Fitting a minibinder to a Crocinitomix ABC transporter ATPase

A tryptophan sits at the heart of this site, on a helix near the end of the target chain, with leucines, isoleucines and polar side chains around it. The target is an ABC transporter ATPase from Crocinitomix, possibly just one domain of it, and the binder is a 66-residue helical miniprotein. All structures and binding effects here are model predictions, not experimental findings.

Target sequence: MLNLAPHSRLWIYQANKFLTEEEQKTISEEISEFIKGWASHGNELYGDFSIQNDLFLMVGADESKSPTSGCSIDSLTRKVQEIGGKMKIDFFNRLNIAYEDPSTKIHLVSLGEFKNLMSSDTITGQTTVYNNLVETVADLDENWRTKVKDSWHTNILQIL

Starting binder: NLLEALEELRKRGSFYDFQEFLKEFQKYKKQVEKVKEREGPDSEEYKRARRLLVEVFREPLREFQQ

Here is the predicted structure of the unmutated complex.
Amino acid sequence: MLNLAPHSRLWIYQANKFLTEEEQKTISEEISEFIKGWASHGNELYGDFSIQNDLFLMVGADESKSPTSGCSIDSLTRKVQEIGGKMKIDFFNRLNIAYEDPSTKIHLVSLGEFKNLMSSDTITGQTTVYNNLVETVADLDENWRTKVKDSWHTNILQIL
Amino acid sequence: NLLEALEELRKRGSFYDFQEFLKEFQKYKKQVEKVKEREGPDSEEYKRARRLLVEVFREPLREFQQ
């Protein structure tokens, strides 16, 4: 859970696989250290992070004291790229779709597999998926878990 | 102009990451749907816009699969 005000900016990085406990420990150490320097970059960035469901790295910043800049956002991106490179984890070219089955278990499937599961009605418009494009902590609570019918997931299948 | 913007994206040929791809795709898909609503699903304007949308976004999407 992020300890940040609801208006705080949010970035969600979905890994291309479920993360082990050791991987999450390493990622947490790296991100914690980054956030310390991030807050001291001449601006008072109050940041926090969380790893959810062994899959989603979430980083946020409370912009009430100092807004994030293009440079600040670029440095976060580069740090996550660096972590992913060291650990052989892809946070940016995520073609894998996370969805919940009826028991709320999360499955990670390729876009092709997602299309097949839609065709067989295993995944329907009512199936829960994750909109990692939400931009605030408030939107995380309200709009991150969403239904397929209300999300971008089916739109990209139309162009395969 | 929608078609001009899509042509510029086609010339660029790639996206920085998947989230940029999604944001741009959602933006232009919405504009193409507005053409459909305005001109009709059988109009040449809509057919051309939809075809160009597919041309711009299909190959980059497939590259993210790898």
């Amino acid at each position: 859970m992020l300890n940040l005000a609801p208006h705080s900016r949010l970035w969600i990085y979905q890994a291309n696989k479920f993360l082990t406990e050791e991987e999450q420990k390493t990622i947490s150490e790296e991100i914690s250290e980054f956030i310390k320097g991030w807050a001291s970059h001449g601006n008072e960035l109050y940041g926090d992070f969380s790893i959810q469901n062994d899959l989603f790295l979430m980083v946020g910043a409370d912009e009430s004291k100092s807004p994030t800049s293009g440079c600040s956002i670029d440095s976060l991106t580069r740090k996550v790229q660096e972590i992913g490179g060291k650990m052989k984890i892809d946070f940016f070219n995520r073609l894998n779709i996370a969805y919940e089955d009826p028991s709320t278990k999360i499955h990670l499937v390729s876009l092709g597999e997602f299309k097949n599961l839609m065709s067989s009605d295993t995944i329907t418009g009512q199936t829960t998926v994750y909109n990692n494009l939400v931009e605030t902590v408030a939107d995380l609570d309200e709009n991150w878990r969403t239904k397929v019918k209300d999300s971008w997931h089916t739109n990209i299948l139309q162009i395969l | 102009n929608l078609l001009e913007a899509l042509e510029e994206l086609r010339k660029r040929g790639s996206f920085y990451d998947f989230q940029e791809f999604l944001k741009e795709f959602q933006k232009y898909k919405k504009q193409v749907e507005k053409v459909k609503e305005r001109e009709g699903p059988d109009s040449e304007e809509y057919k051309r816009a939809r075809r160009l949308l597919v041309e711009v976004f299909r190959e980059p999407l497939r590259e993210f699969q790898q």

That tryptophan is the target's W152. The binder's second helix lies against it and the target's L133, while its third helix reaches I159 and L160. Each mutant is made from the baseline, the best binder so far, and compared with it.

1. R50S shortens an arginine on the binder's third helix that grazes the target's Q158. The predicted verdict is essentially unchanged binding. Serine makes no lasting contact, but there was apparently little to lose, and the baseline stays.

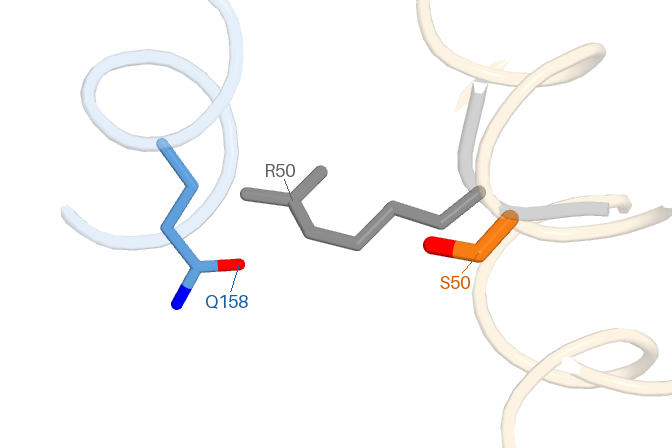
R50S beside the target's Q158, with the old side chain in gray, the new one in orange and target residues in blue. The close-ups each come from a single predicted structure, whose polar contacts are dashed; the text follows the consensus of the predictions, so the two can differ.

2. F57H replaces a third-helix phenylalanine that only brushes the target's I159. Following the mutation, the modelled complex is less stable, and the binder has no reliable placement. So light a contact hardly explains this; perhaps the greasy ring supports the binder's own fold.

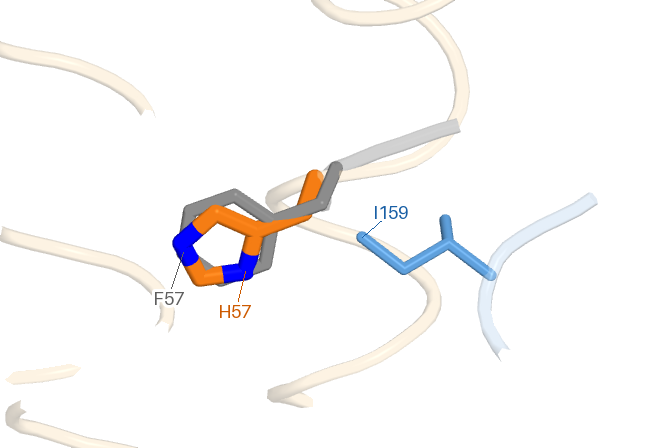
F57H next to the target's I159.

3. L22F enlarges a second-helix leucine that rests against the target's L133 and W152. What it produces is much weaker predicted binding. No convincing arrangement emerges, probably because this space is too tight for an aromatic ring.

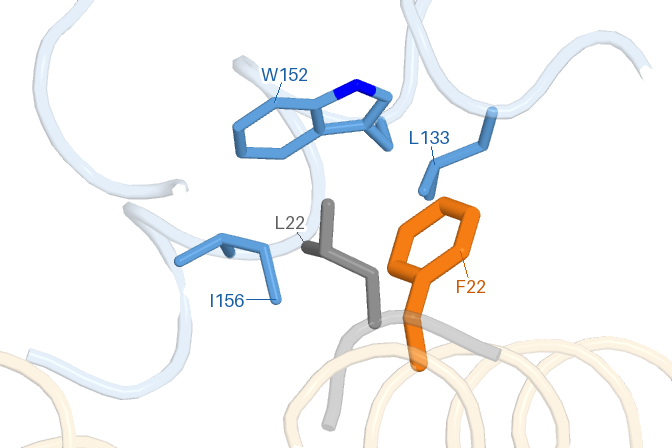
L22F with the target's L133, W152 and I156.

4. F25V shrinks a second-helix ring lying on the target's N155, I156 and I159. In comparison to the baseline, the mutant shows a predicted loss of affinity. Valine keeps N155 and I159 but misses I156. The binder's K23 also leaves the target's L133, and its Q26 loses a hydrogen bond to N155, suggesting that the ring helps seat the whole helix.

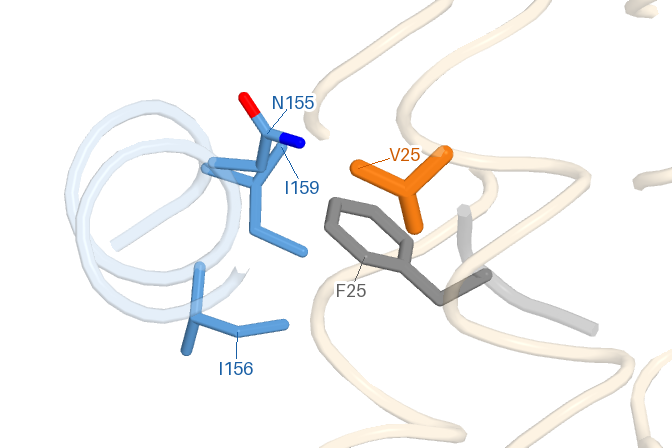
F25V against the target's N155, I156 and I159.

5. Q26K/L61V/Q65R spans two helices. The binder's Q26 touches the target's W152 and hydrogen-bonds to N155, L61 nestles among L111, I156, I159 and L160, and Q65 skims L95, L111, G112 and L160. The predicted verdict is sharply reduced binding, with no dependable binding position. Valine may underfill the hydrophobic patch, but the three mutations cannot be separated here.

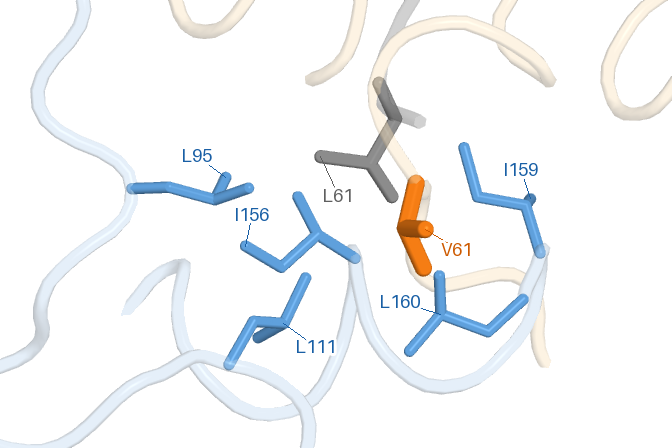
L61V, overlaid on the baseline's pose, with the target's L95, L111, I156, I159 and L160.

6. F18Y/L22E/F57M alters F18, which contacts the target's L95 and W152 and shares a backbone hydrogen bond with F92, along with L22, on L133 and W152, and F57, near I159. Following these mutations, the modelled complex is far less stable, and its geometry is uncertain. Burying a glutamate between nonpolar side chains is a plausible cost, though either other change could contribute.

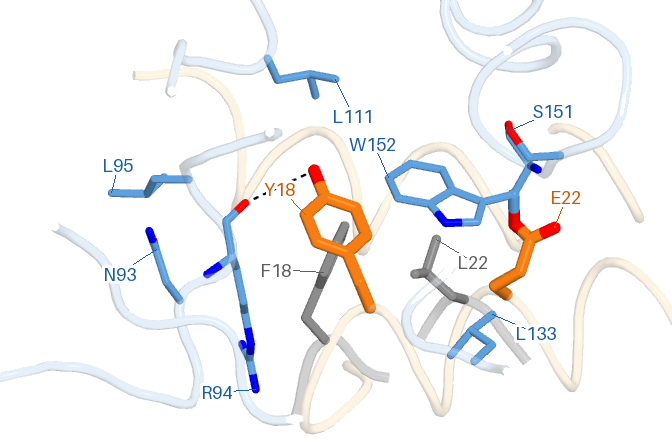
F18Y and L22E amid target residues including L95, L133 and W152.

7. Q65R now comes alone, replacing the third-helix glutamine that lightly touches the target's L95, L111, G112 and L160. What it produces is weaker predicted binding, with no settled pose. A long, charged side chain may suit this nonpolar corner poorly. The drop is smaller than in mutant 5, so Q26K, L61V or both probably added to that one.

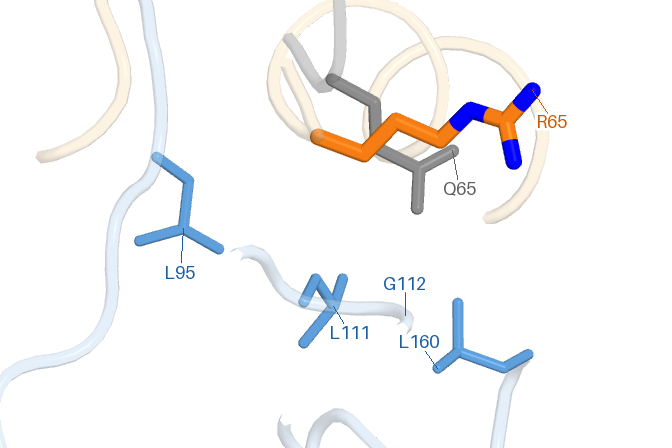
Q65R near the target's L95, L111, G112 and L160.

8. K23S removes a second-helix lysine that leans on the target's L133 and forms a salt bridge with E135. Relative to the baseline, the mutant is predicted to lose affinity. Serine holds neither partner, presumably lacking both the reach and the charge. The starting binder remains the baseline.

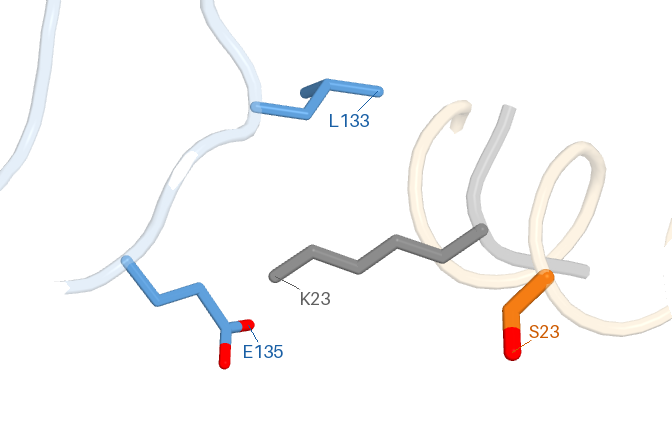
K23S with the target's L133 and E135.

9. K29H swaps a second-helix lysine that touches the target's N155 and hydrogen-bonds to Q158. The predicted verdict is improved binding, and this becomes the baseline. Histidine keeps both interactions, while the binder's R50 and R58 gain hydrogen bonds to the backbone of the target's Q158 and L160, respectively. The compact ring may let the third helix settle closer.

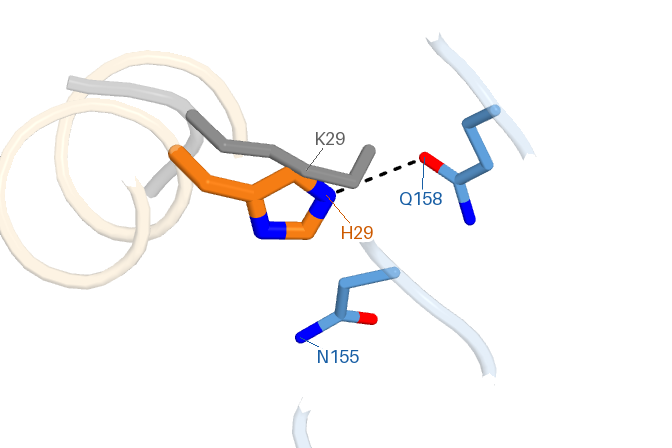
K29H beside the target's N155 and Q158.

10. L22A trims the leucine that meets the target's L133 and W152. Following the mutation, the modelled complex is less stable. Alanine reaches L133 but not W152, and the binder's R58 loses its bond to the target's L160. Taken with L22F, this points to a space sized for leucine.

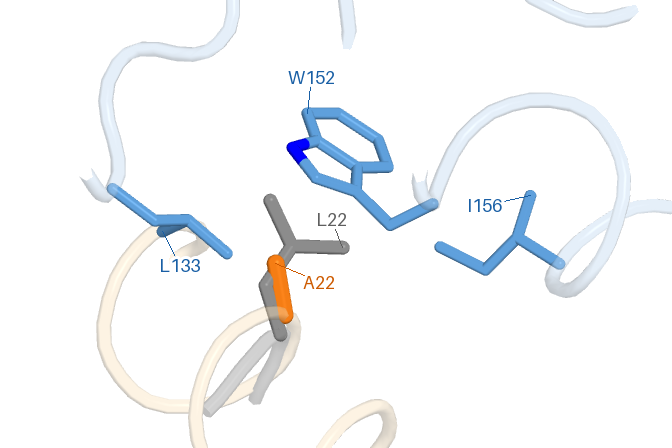
L22A with the target's L133, W152 and I156.

11. R50W replaces the arginine that now hydrogen-bonds to the backbone of the target's Q158. What it produces is tighter predicted binding, so it joins K29H in the baseline. Tryptophan lies across Q158 and I159, covering surface that the serine of mutant 1 did not. That seems to outweigh losing the hydrogen bond, along with the binder's Y16 contact to the target's T77 and its Q66 bond to R94.

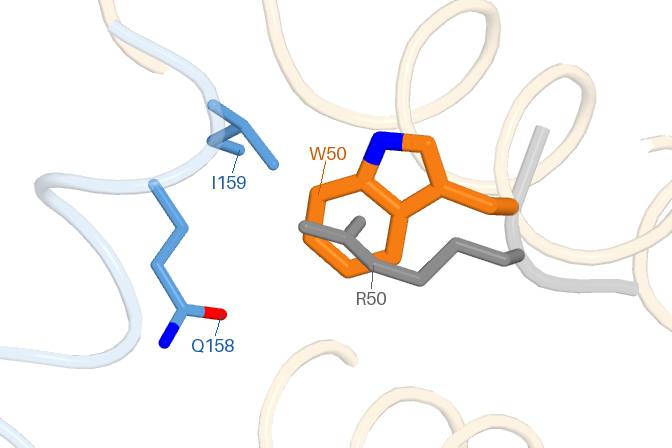
R50W against the target's Q158 and I159.

12. F57L puts leucine in place of the ring at the fringe of the target's I159. Compared with the baseline, the mutant shows a large predicted loss of affinity and cannot be placed with confidence. Hydrophobicity alone is evidently not enough, so phenylalanine's size or shape may matter.

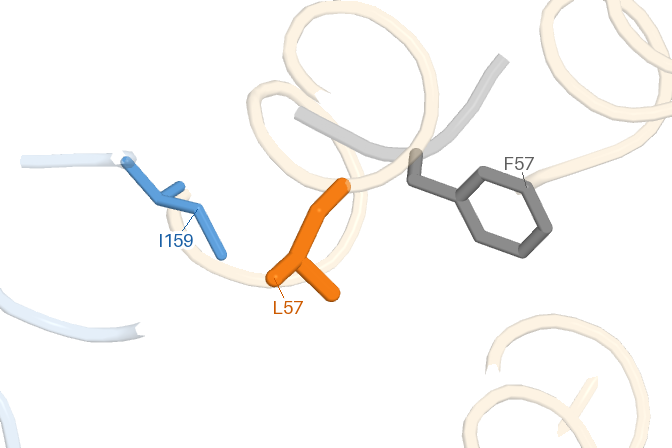
F57L next to the target's I159.

13. F18L/L22I/Q26E changes all the second-helix residues resting on the target's W152, which also engage its F92, L95, L133 and N155. The predicted verdict is reduced binding. The binder shifts: L18 meets the target's R94 and W152, I22 keeps L133 and W152, and E26 bonds to W152's backbone. The binder's F21 and L61 also reach W152, but its Y16, D17 and Q19 lose their holds on the target's Q81, F92 and I12. Extra contact with the tryptophan apparently fails to compensate, and no single mutation can be blamed.

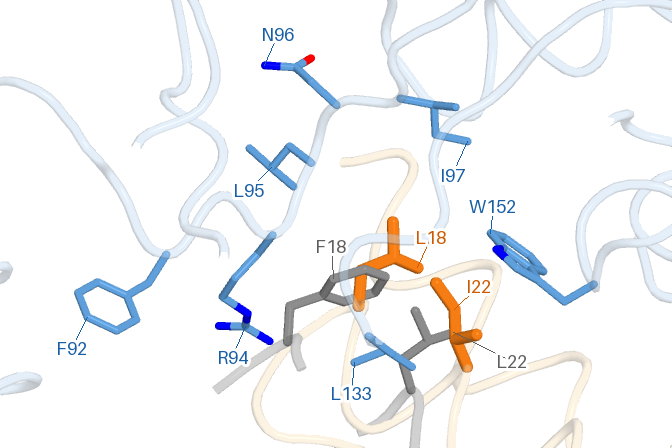
F18L and L22I amid target residues including F92, R94, L95, L133 and W152.

14. Q19D replaces a second-helix glutamine that hydrogen-bonds to the backbone of the target's I12 and touches L133. Following the mutation, the modelled complex is about equally stable. Aspartate keeps L133 and forms a salt bridge with the target's R94, which the binder's F18 now touches too. However, the binder's Y16 releases Q81, and its D17 and F18 release F92. It looks like an even trade, and Q19 stays.

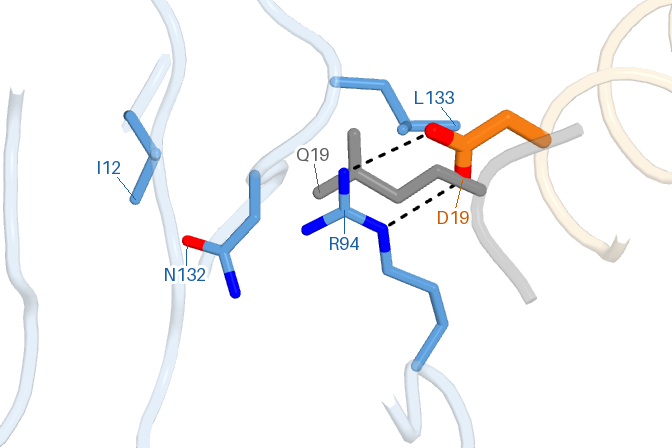
Q19D with the target's I12, R94, N132 and L133.

15. E8D shortens a first-helix glutamate with no persistent target contact. What it produces is practically unaltered predicted binding. Aspartate keeps the charge and is likewise clear of the target, so indifference makes sense. It is not kept.

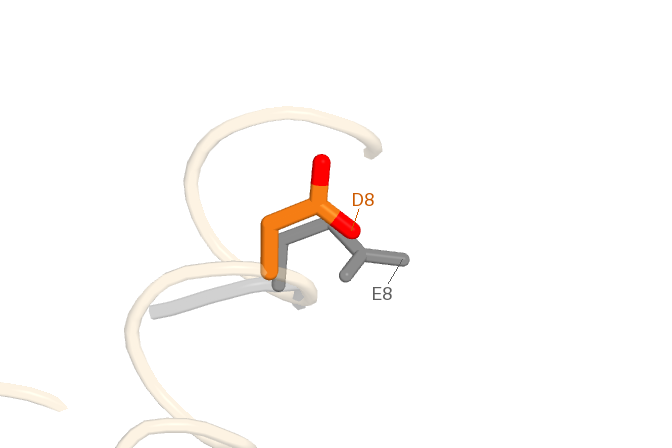
E8D, with no target residue near enough to draw.

16. L22I/R58K/L61R alters L22, on the target's L133 and W152, R58, which hydrogen-bonds to the backbone of I159, and L61, amid L111, I156, I159 and L160. Against the baseline, the mutant shows a steep predicted loss of affinity and no trustworthy pose. Pushing arginine into a hydrophobic patch is the natural suspect, though it is not tested alone.

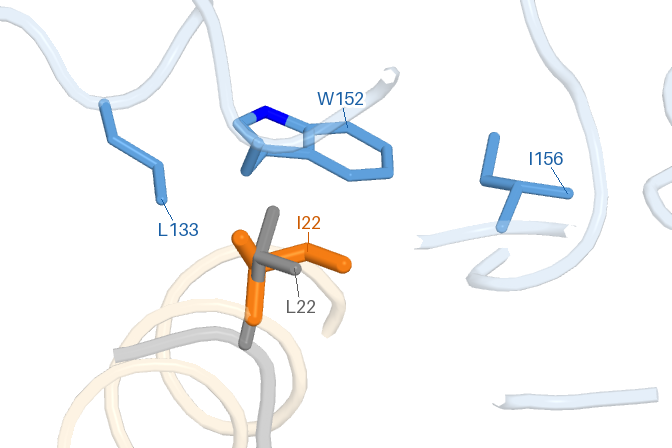
L22I with the target's L133, W152 and I156.

17. E24V/Q26M/R62L changes E24, a second-helix residue with no regular target contact, Q26, which touches the target's W152 and bonds to N155, and R62, a third-helix residue grazing L160. The predicted verdict is improved binding, and all three enter the baseline. Methionine gives up the hydrogen bond and lies against W152 and N155, while V24 stays off the target and L62 still only grazes L160. A flexible, nonpolar chain should suit tryptophan's ring, but the credit belongs to the set.

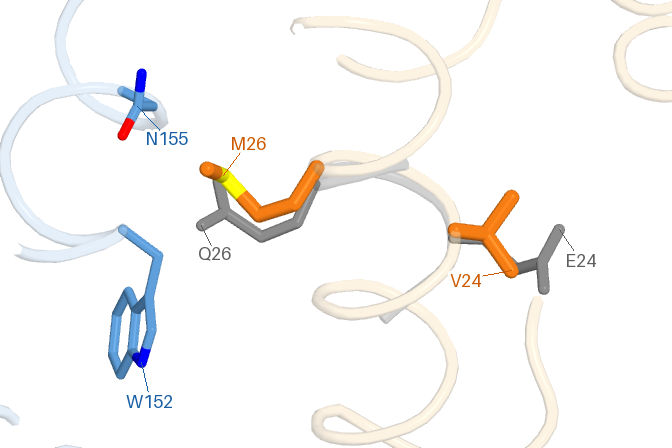
Q26M and E24V, with the target's W152 and N155.

18. F57Q puts a polar amide where the ring skims the target's I159. Following the mutation, the modelled complex is far less stable, with no well-defined arrangement. Histidine, leucine and glutamine all fall short here, consistent with a structural role that target contacts do not reveal.

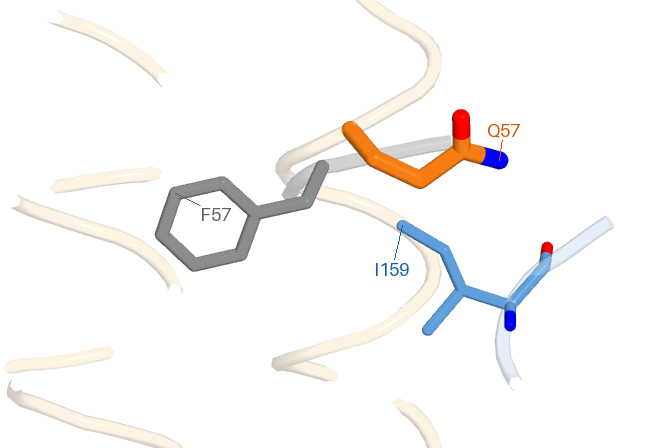
F57Q, overlaid on the baseline's pose, near the target's I159.

19. L53F enlarges a third-helix leucine that makes no consistent contact with the target. What it produces is roughly unaltered predicted binding, so L53 stays. The ring does reach the target's I159, but may add little where the binder's F25, W50 and L61 already provide cover.

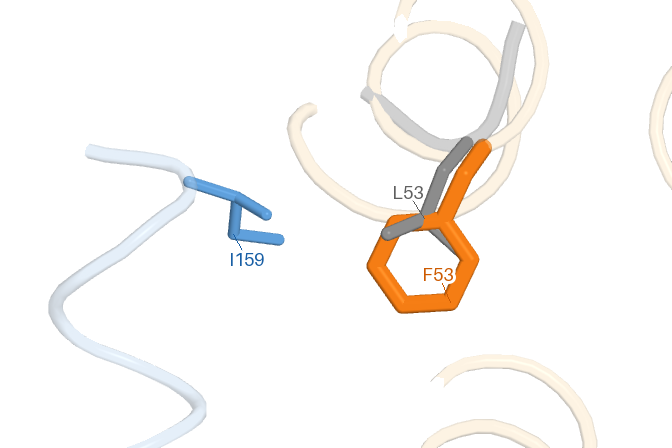
L53F beside the target's I159.

The best design is mutant 17, which carries E24V/Q26M/K29H/R50W/R62L. It is predicted to bind far better than the start, with a confidently modelled interface.

Final binder: NLLEALEELRKRGSFYDFQEFLKVFMKYHKQVEKVKEREGPDSEEYKRAWRLLVEVFREPLLEFQQ

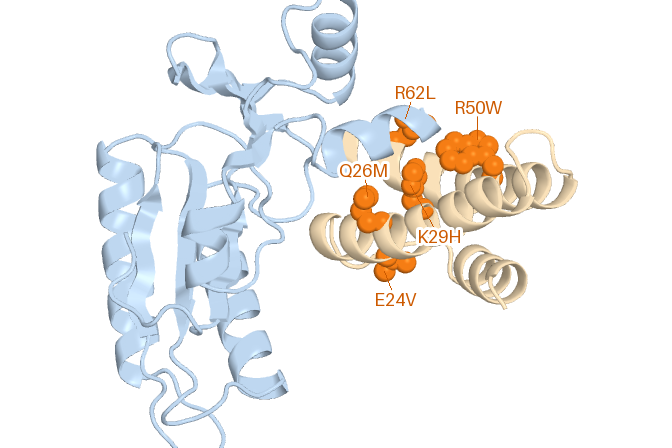
The final complex, with the target in pale blue, the binder in pale orange and side chains that differ from the start as orange spheres.

So what does this target want? The predictions favor close-fitting nonpolar cover. Around its W152, that means the binder's F18, a leucine at 22 and M26, the last supported only as part of a set. Along its I156 to L160 stretch, they favor a large ring at 25, tryptophan at 50 and leucine at 61, although 61 is never changed alone.

At the rim, the predictions favor polar partners: lysine at 23 for the target's E135 and histidine at 29 for Q158. The binder's Q19, R58 and Q65 hydrogen-bond to the target's backbone at I12, I159 and G112, though aspartate does about as well at 19.

The models argue against enlarging or shrinking L22, trimming F25 or K23, putting arginine at 65 and, more tentatively, placing charge at 22 or 61. They also favor keeping F57, slight as its contact with the target is.